# Shaping a minibinder against a bacterial isochorismatase

The target is an isochorismatase from Betaproteobacteria: MLIDSKRSTVLMIDLQTRLLPALNNTDEVLANNIWLAGLAHDMAIPTLISEHCVDKIGATHEEIMTAAPQAKIVQKQNFSVFSAGVLTKDNLQQANQIIISGIEAHICVLQTAFDLCAHGYEVFVVADAVSSRRQRDVELGLARMQTSGCQIVSREMIAFEWLGSANNPQFKEIHKKYIR

The starting design is a 67-residue minibinder: GPRKPAFMIQWSIAMADPEEARRQYAAIMKEIESLKKAVAEKYEIVVKESEKGDTLYVIAYAYPRKR

The predicted pose of the binder on its target:
């Protein structure tokens, strides 16, 4: 199914200051998540940001918060954001398409994606906006999520599917800011 | 010492448009009431508000209930 802006919520997982430096591609994955957060904000797509064990790992990176100033923040102790009990229909803004990004691809991202799929959500994992400490774990996580019914997408697929056509009133602004 | 919540949720409301801010606040309070009912057997929900600049933060903390 194509991604529909009226049925989507973005879930950005655990992009926290003390986790980010250990990733295999920190600068790239951070830039792509800032891009995704800003895109969602500008297109009025709801965004939920999760934080794991914030006392030990720190808060979400400030540039993400600047790009998505109205995002909901949920803090949890579970690996799966779903099993923490915070992903209610209201918190997901009644969306049935969940756009997942963040870290680590093979741990919190994977476990949250599987829980969401098991509960009837259409799950889209943003391959260029997930990461792990080791690239092999990113590859294994994405492959496993794909074979389990999650849809693997890139951030540009999301932008163009949300826009729908060049006739979208936001097309020129979004294309200039995020594509060019 | 102070209790640690099992989880928390934070909402941010831009206060520049008072009518929209009131609508968002009402929607948040309704969401919090639904959360309270959904988790009542396991958690007590404590709500706090904080204003910084032109943003209102609403925070719901979930504390484990004693069995």
């Amino acid at each position: 199914m194509l991604i529909d802006s009226k049925r989507s919520t973005v879930l950005m997982i655990d992009l926290q200051t003390r986790l980010l430096p250990a990733l295999n591609n920190t600068d790239e994955v951070l830039a792509n998540n800032i891009w995704l957060a800003g895109l969602a904000h500008d297109m009025a797509i709801p965004t939920l940001i999760s934080e794991h064990c914030v006392d030990k790992i720190g808060a979400t990176h400030e540039e993400i918060m600047t790009a998505a100033p109205q995002a909901k923040i949920v803090q949890k102790q579970n690996f799966s954001v779903f099993s923490a009990g915070v992903l209610t229909k209201d918190n997901l803004q009644q969306a049935n398409q969940i756009i997942i990004s963040g870290i680590e691809a093979h741990i919190c991202v994977l476990q949250t994606a599987f829980d969401l799929c098991a509960h009837g959500y259409e799950v889209f994992v943003v391959a260029d906006a997930v990461s792990s400490r080791r690239q092999r774990d990113v590859e294994l996580g994405l492959a496993r999520m794909q074979t389990s019914g999650c849809q693997i997408v890139s951030r540009e697929m999301i932008a163009f599917e949300w826009l729908g056509s060049a006739n979208n009133p936001q097309f020129k602004e979004i294309h200039k800011k995020y594509i060019r | 010492g102070p209790r640690k919540p099992a989880f928390m949720i934070q909402w941010s409301i831009a206060m520049a448009d008072p009518e929209e801010a009131r609508r968002q606040y009402a929607a948040i309070m309704k969401e919090i009431e639904s959360l309270k009912k959904a988790v009542a057997e396991k958690y007590e929900i404590v709500v706090k508000e904080s204003e910084k600049g032109d943003t209102l933060y609403v925070i719901a903390y979930a504390y484990p209930r004693k069995r």

The site is a target strand, Lys72 to Lys76, with nearby loop and helix residues. The binder's first strand lies alongside it, joined by backbone hydrogen bonds, while the binder's first helix reaches target Lys72 and Asp90.

All structures and binding outcomes here are computed predictions, not laboratory measurements. Each design alters the running best, initially the starting design, and is compared with it. Residues belong to the binder unless marked as the target's.

## p.Gln10Ser and p.Ala26Glu

Gln10, in the first strand, pairs its backbone with target Ile73 and rests against it; helix residue Ala26 has no lasting target contact. What do serine and glutamate do here?

Prediction: The design scores below the running best, and its placement is uncertain. Serine may offer target Ile73 too little surface, but either change could be responsible.

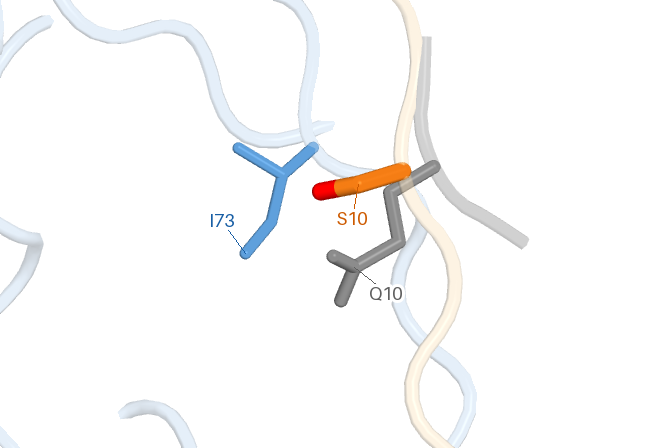
The p.Gln10Ser change beside target Ile73, with the old side chain gray, the new one orange and the target blue. These views use one predicted model apiece and draw its polar contacts as dashes; only those that persist from model to model count as bonds in the text.

## p.Met8Glu and p.Gln10Arg

Met8 and Gln10 make backbone hydrogen bonds with target Gln75 and Ile73, respectively, and lean against them. Can both carry a charge?

Prediction: Predicted binding is greatly reduced, with no reliable bound arrangement. Charges may disturb packing along the paired strands, though the two effects cannot be separated.

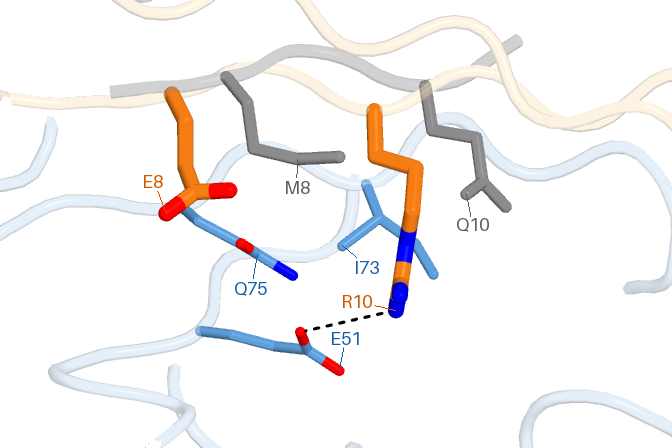
The p.Gln10Arg and p.Met8Glu changes with target Glu51, Ile73 and Gln75.

## p.Ala6Asp and p.Ile9Glu

On the same strand, Ala6 grazes target Gln75, Lys76 and Gln77, while Ile9 sits against target Val74. How do acidic replacements fare?

Prediction: Predicted affinity falls sharply, and the binder has no clear position. Burying glutamate against valine is plausibly costly, although Asp6 may contribute.

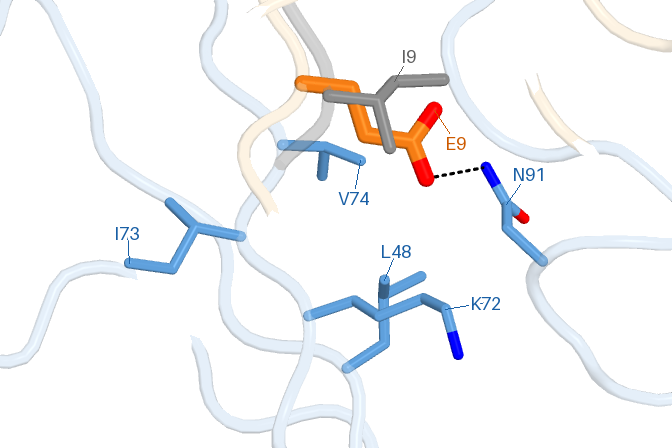
The p.Ile9Glu change with target Leu48, Lys72, Ile73, Val74 and Asn91.

## p.Glu31Gln

Helix residue Glu31 forms a salt bridge with target Lys72 and touches target Asp90. What happens with its neutral counterpart?

Prediction: The modelled interaction gets weaker, and the docking is uncertain. Glutamine has nearly the same shape, which suggests that the negative charge matters.

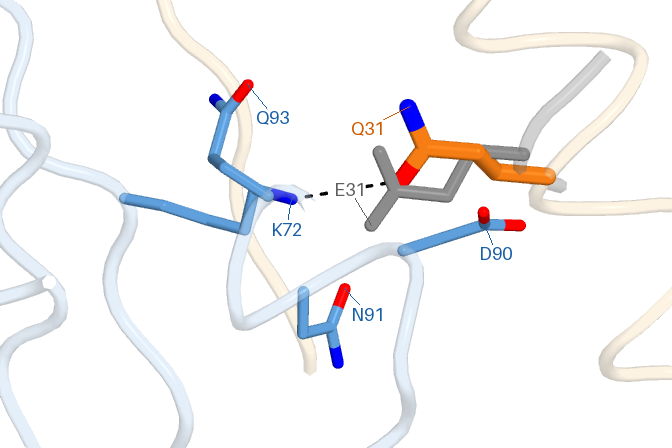
The p.Glu31Gln change with target Lys72, Asp90, Asn91 and Gln93.

## p.Phe7Asp

Strand residue Phe7 lies against Val86 in a target loop. Can aspartate take its place?

Prediction: This design scores far below the running best and cannot be placed reliably. A small, charged group probably cannot replace the ring's nonpolar packing.

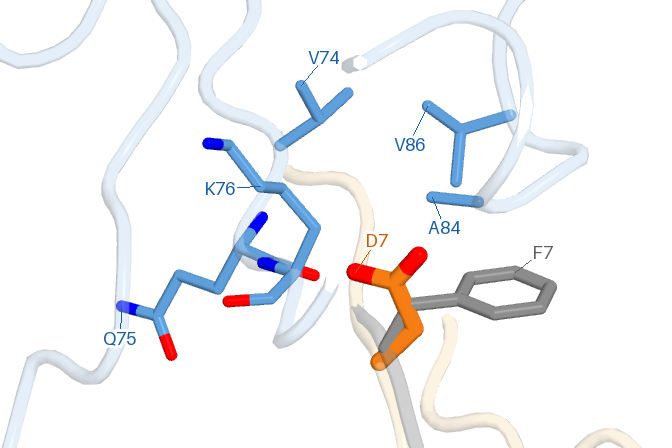
The p.Phe7Asp change, overlaid on the earlier pose, with target Val74, Gln75, Lys76, Ala84 and Val86.

## p.Glu31Tyr

What if an aromatic ring replaces Glu31, the salt-bridge partner of target Lys72?

Prediction: Tyrosine is expected to reduce affinity greatly, and no dependable pose emerges. It removes the charge, as glutamine does, and its bulk may add a further penalty.

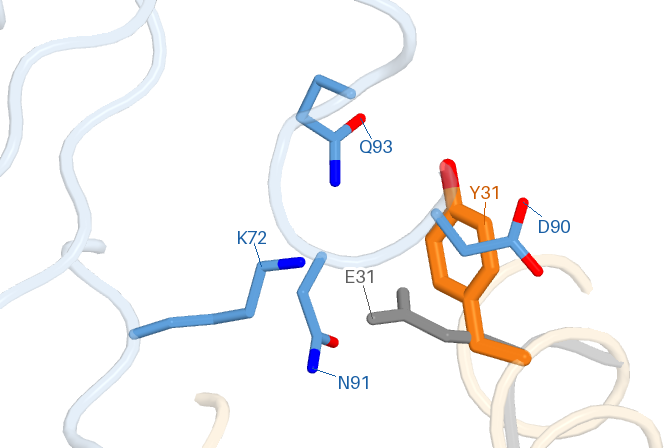
The p.Glu31Tyr change, overlaid on the earlier pose, with target Lys72, Asp90, Asn91 and Gln93.

## p.Ala14Pro and p.Ile28Thr

Neither Ala14 in the first strand nor Ile28 in the helix consistently touches the target. What do proline and threonine bring?

Prediction: Predicted binding is improved, and both changes enter the running best. Pro14 rests on target Gln70, while Thr28 makes no lasting contact. Elsewhere, Ile9 reaches target Val86, and Gln24 and Glu31 hydrogen-bond to target Gln70 and Gln93, respectively. Proline's rigid ring may help seat the strand, but neither change is tested alone.

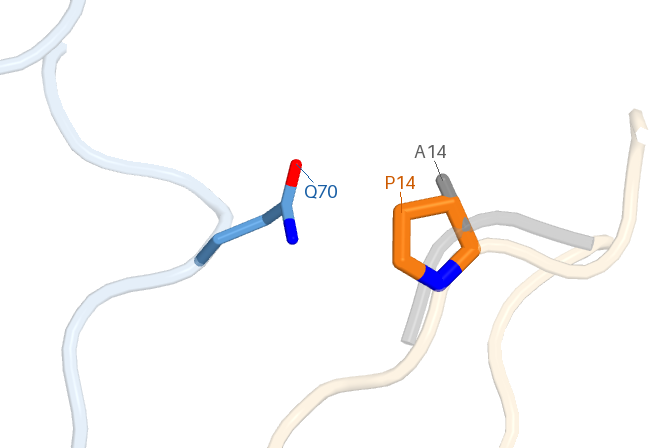
The p.Ala14Pro change beside target Gln70.

## p.Trp11Gln

Strand residue Trp11 leans on target Lys72. How does a smaller, polar glutamine compare?

Prediction: Predicted affinity rises, and Gln11 is carried forward. It hydrogen-bonds to target Lys72 and the backbone of target Gln70. Ser12 gains a hydrogen bond to the backbone of target Pro69, and Ile9 now also touches target Lys72 and Asn91. Removing the bulky ring may let the strand settle more closely.

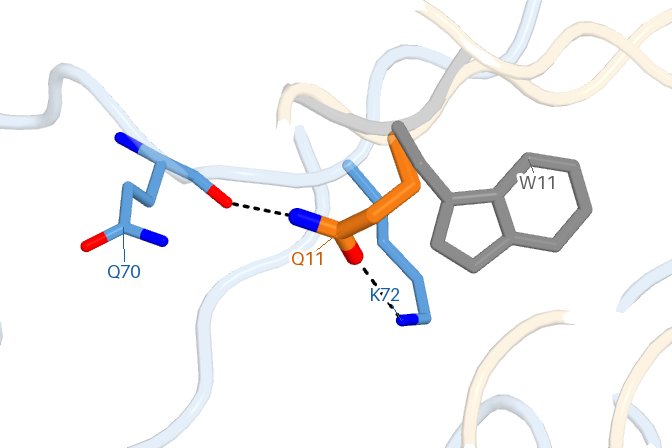
The p.Trp11Gln change with target Gln70 and Lys72.

## p.Met8Val and p.Ser34Asp

Met8 pairs with target Gln75, while helix residue Ser34 touches and hydrogen-bonds to target Asp90. What follows from valine and aspartate here?

Prediction: The modelled interaction gets much weaker, leaving the pose unresolved. Asp34 may repel target Asp90, and valine may lack methionine's reach; either could explain the loss.

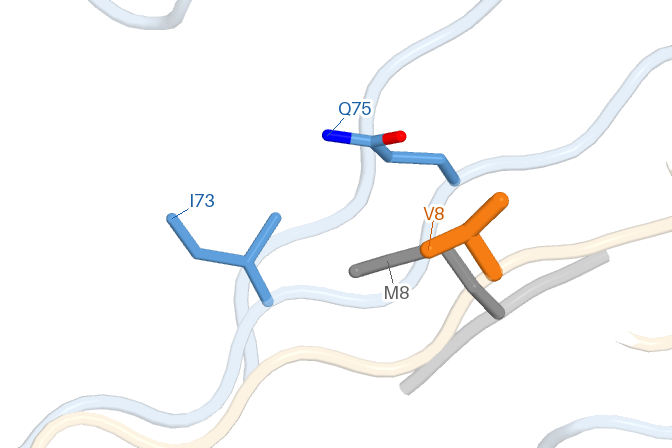
The p.Met8Val change with target Ile73 and Gln75.

## p.Phe7Leu and p.Glu31Arg

Phe7 now covers target Ala84, Gly85 and Val86, and Glu31 engages target Lys72, Asp90 and Gln93. Do leucine and arginine suit these spots?

Prediction: Predicted affinity falls steeply, with no trustworthy placement. Arginine probably repels target Lys72, and leucine may cover less surface, though their shares are unknown.

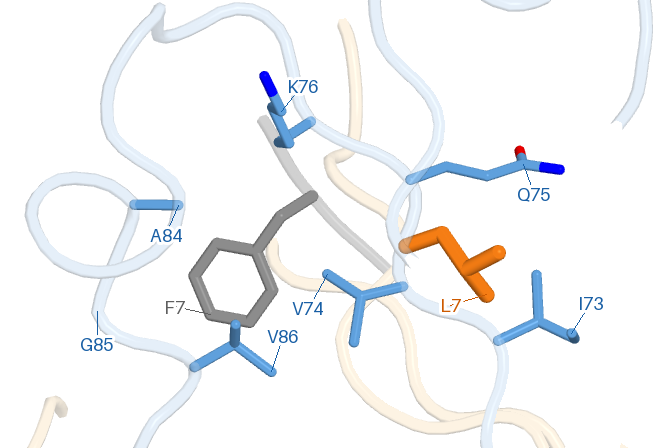
The p.Phe7Leu change, overlaid on the earlier pose, with target Ile73 to Lys76 and Ala84 to Val86.

## p.Ile9Leu

Ile9 nestles among target Lys72, Val74, Val86 and Asn91. What does its isomer leucine do?

Prediction: The design scores far below the running best. Leu9 retains only the contact with target Lys72, and Gln11 loses its hydrogen bond to that lysine. Both isomers are hydrophobic, so the position of the branch likely determines the fit.

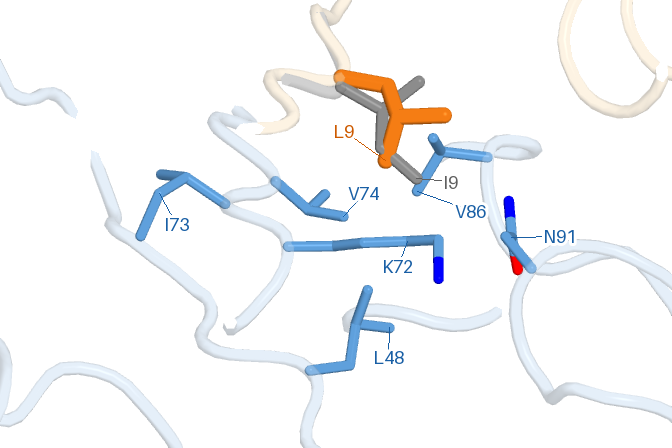
The p.Ile9Leu change with target Leu48, Lys72, Ile73, Val74, Val86 and Asn91.

## p.Met8Leu

Met8 lies against target Gln75, their backbones hydrogen-bonded. How does leucine fare there?

Prediction: Predicted binding is strongly reduced. Leu8 keeps both the pairing and the packing, so the contacts do not explain the drop. Methionine's flexible, unbranched chain may fit better.

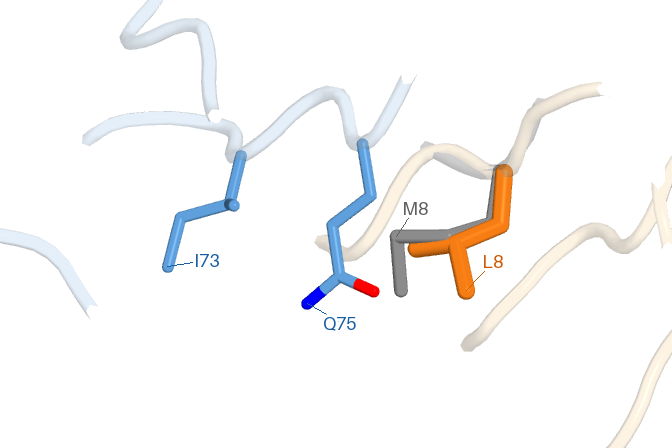
The p.Met8Leu change with target Ile73 and Gln75.

## p.Gln11Ile

Gln11 hydrogen-bonds to target Gln70 and Lys72. What happens with nonpolar isoleucine?

Prediction: The change is expected to reduce affinity greatly. Ile11 touches target Lys72 without those bonds, and the hydrogen bonds from Ser12 to target Pro69 and Glu31 to target Gln93 disappear. New packing of Glu31 against target Asn91 and Leu35 against target Thr88 hints at a shifted, less favorable fit.

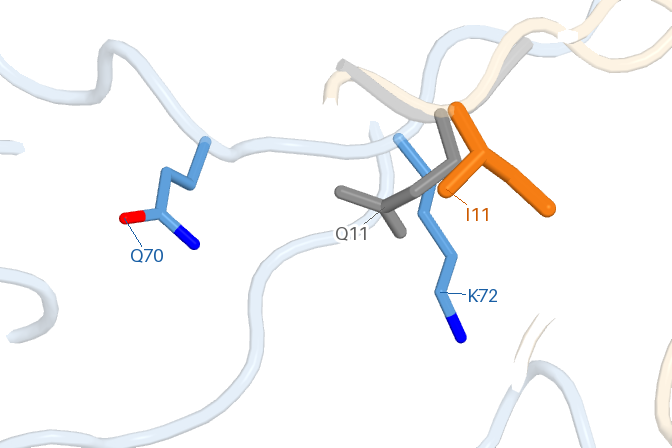
The p.Gln11Ile change with target Gln70 and Lys72.

## p.Phe7Leu and p.Val39Ala

Phe7 spans target Ala84 to Val86, and helix residue Val39 just brushes target Gly85. What if both shrink?

Prediction: The modelled interaction gets far weaker, with no convincing pose. Both designs containing Leu7 fare poorly, suggesting that the ring matters, but neither isolates that change.

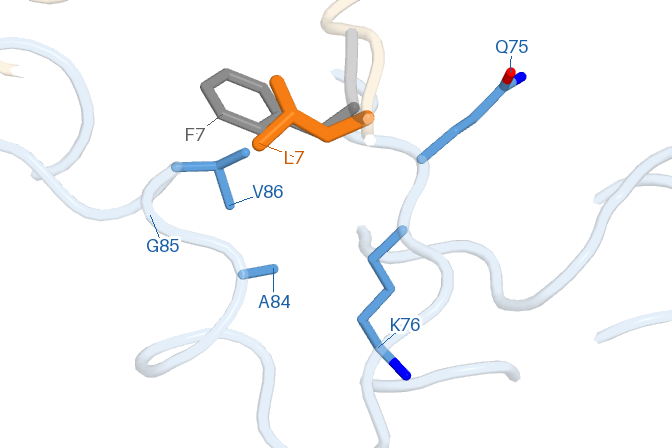
The p.Phe7Leu change with target Gln75, Lys76, Ala84, Gly85 and Val86.

## p.Ile59Arg

Ile59, in the third strand, makes no persistent target contact. Does arginine there make a difference?

Prediction: The design scores above the running best and replaces it. Arg59 has no persistent target contact either, so the contacts leave the gain unexplained. An effect on the binder's own fold or surface charge is possible.

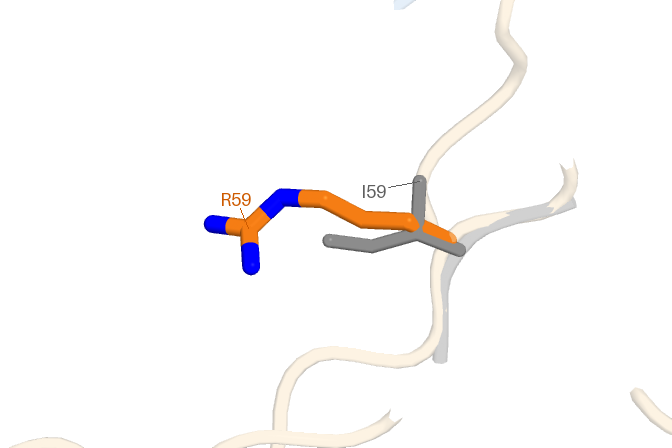
The p.Ile59Arg change, with no target residue close enough to draw.

## p.Phe7Trp

Phe7 rests on target Ala84, Gly85 and Val86. How does a larger aromatic side chain fit?

Prediction: Predicted affinity falls. Trp7 keeps target Gly85 and Val86 but loses target Ala84. Ile9 parts from target Val86, Gln11 trades its hydrogen bond to target Lys72 for packing, and Ser12 loses its bond to target Pro69. The extra bulk may displace the strand.

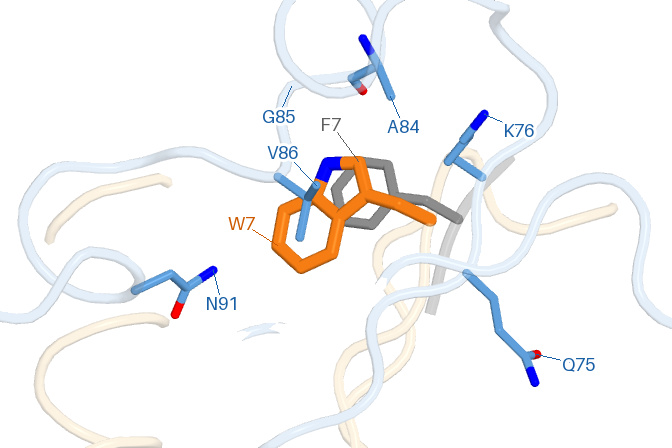
The p.Phe7Trp change with target Gln75, Lys76, Ala84, Gly85, Val86 and Asn91.

## p.Gln11Val

Gln11 still hydrogen-bonds to target Gln70 and Lys72. What does compact valine do in its place?

Prediction: Predicted binding is essentially unchanged, and the running best keeps Gln11. Val11 rests against target Lys72, Ile9 loses contact with that lysine, and Ser12 loses its bond to target Pro69. Glutamine's hydrogen bonds therefore seem dispensable, perhaps provided that the replacement is less bulky than isoleucine or tryptophan.

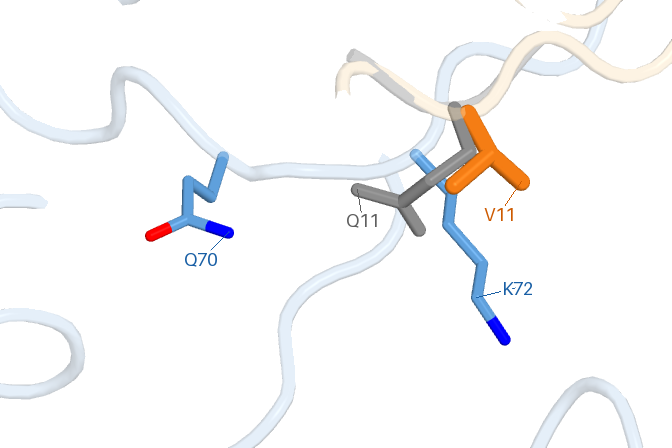
The p.Gln11Val change with target Gln70 and Lys72.

## Combining p.Trp11Gln, p.Ala14Pro, p.Ile28Thr and p.Ile59Arg

The overall best design carries these changes, scores far above the start and has a confidently predicted interface.

Its sequence is: GPRKPAFMIQQSIPMADPEEARRQYAATMKEIESLKKAVAEKYEIVVKESEKGDTLYVRAYAYPRKR

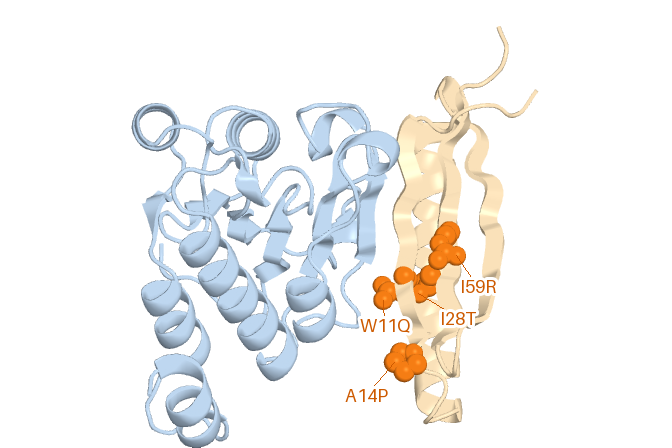
The final complex, with the target pale blue, the binder pale orange and side chains that differ from the start as orange spheres.

## What this target wants from a binder

The predictions favor a strand that pairs with target Gln75 and Ile73 through Met8 and Gln10. They prefer specific nonpolar shapes: Phe7 over target Ala84 to Val86, unbranched methionine at position 8, and Ile9 against target Val74 and Val86.

Toward the target's Pro69 and Gln70, position 11 takes hydrogen-bonding glutamine or small valine, with Ser12, Pro14 and Gln24 adding contacts. On the helix, the favored design offers acidic Glu31 to target Lys72 and small, neutral Ser34 to target Asp90. Pro14 and Thr28 are supported only as a pair, and Arg59 helps for reasons the contacts do not reveal.

The predictions disfavor charges along positions 7 to 10, losing the acid at 31, tryptophan at 7 or 11, and isoleucine at 11. Even leucine at 8 or 9, a seemingly mild change, is expected to reduce affinity sharply.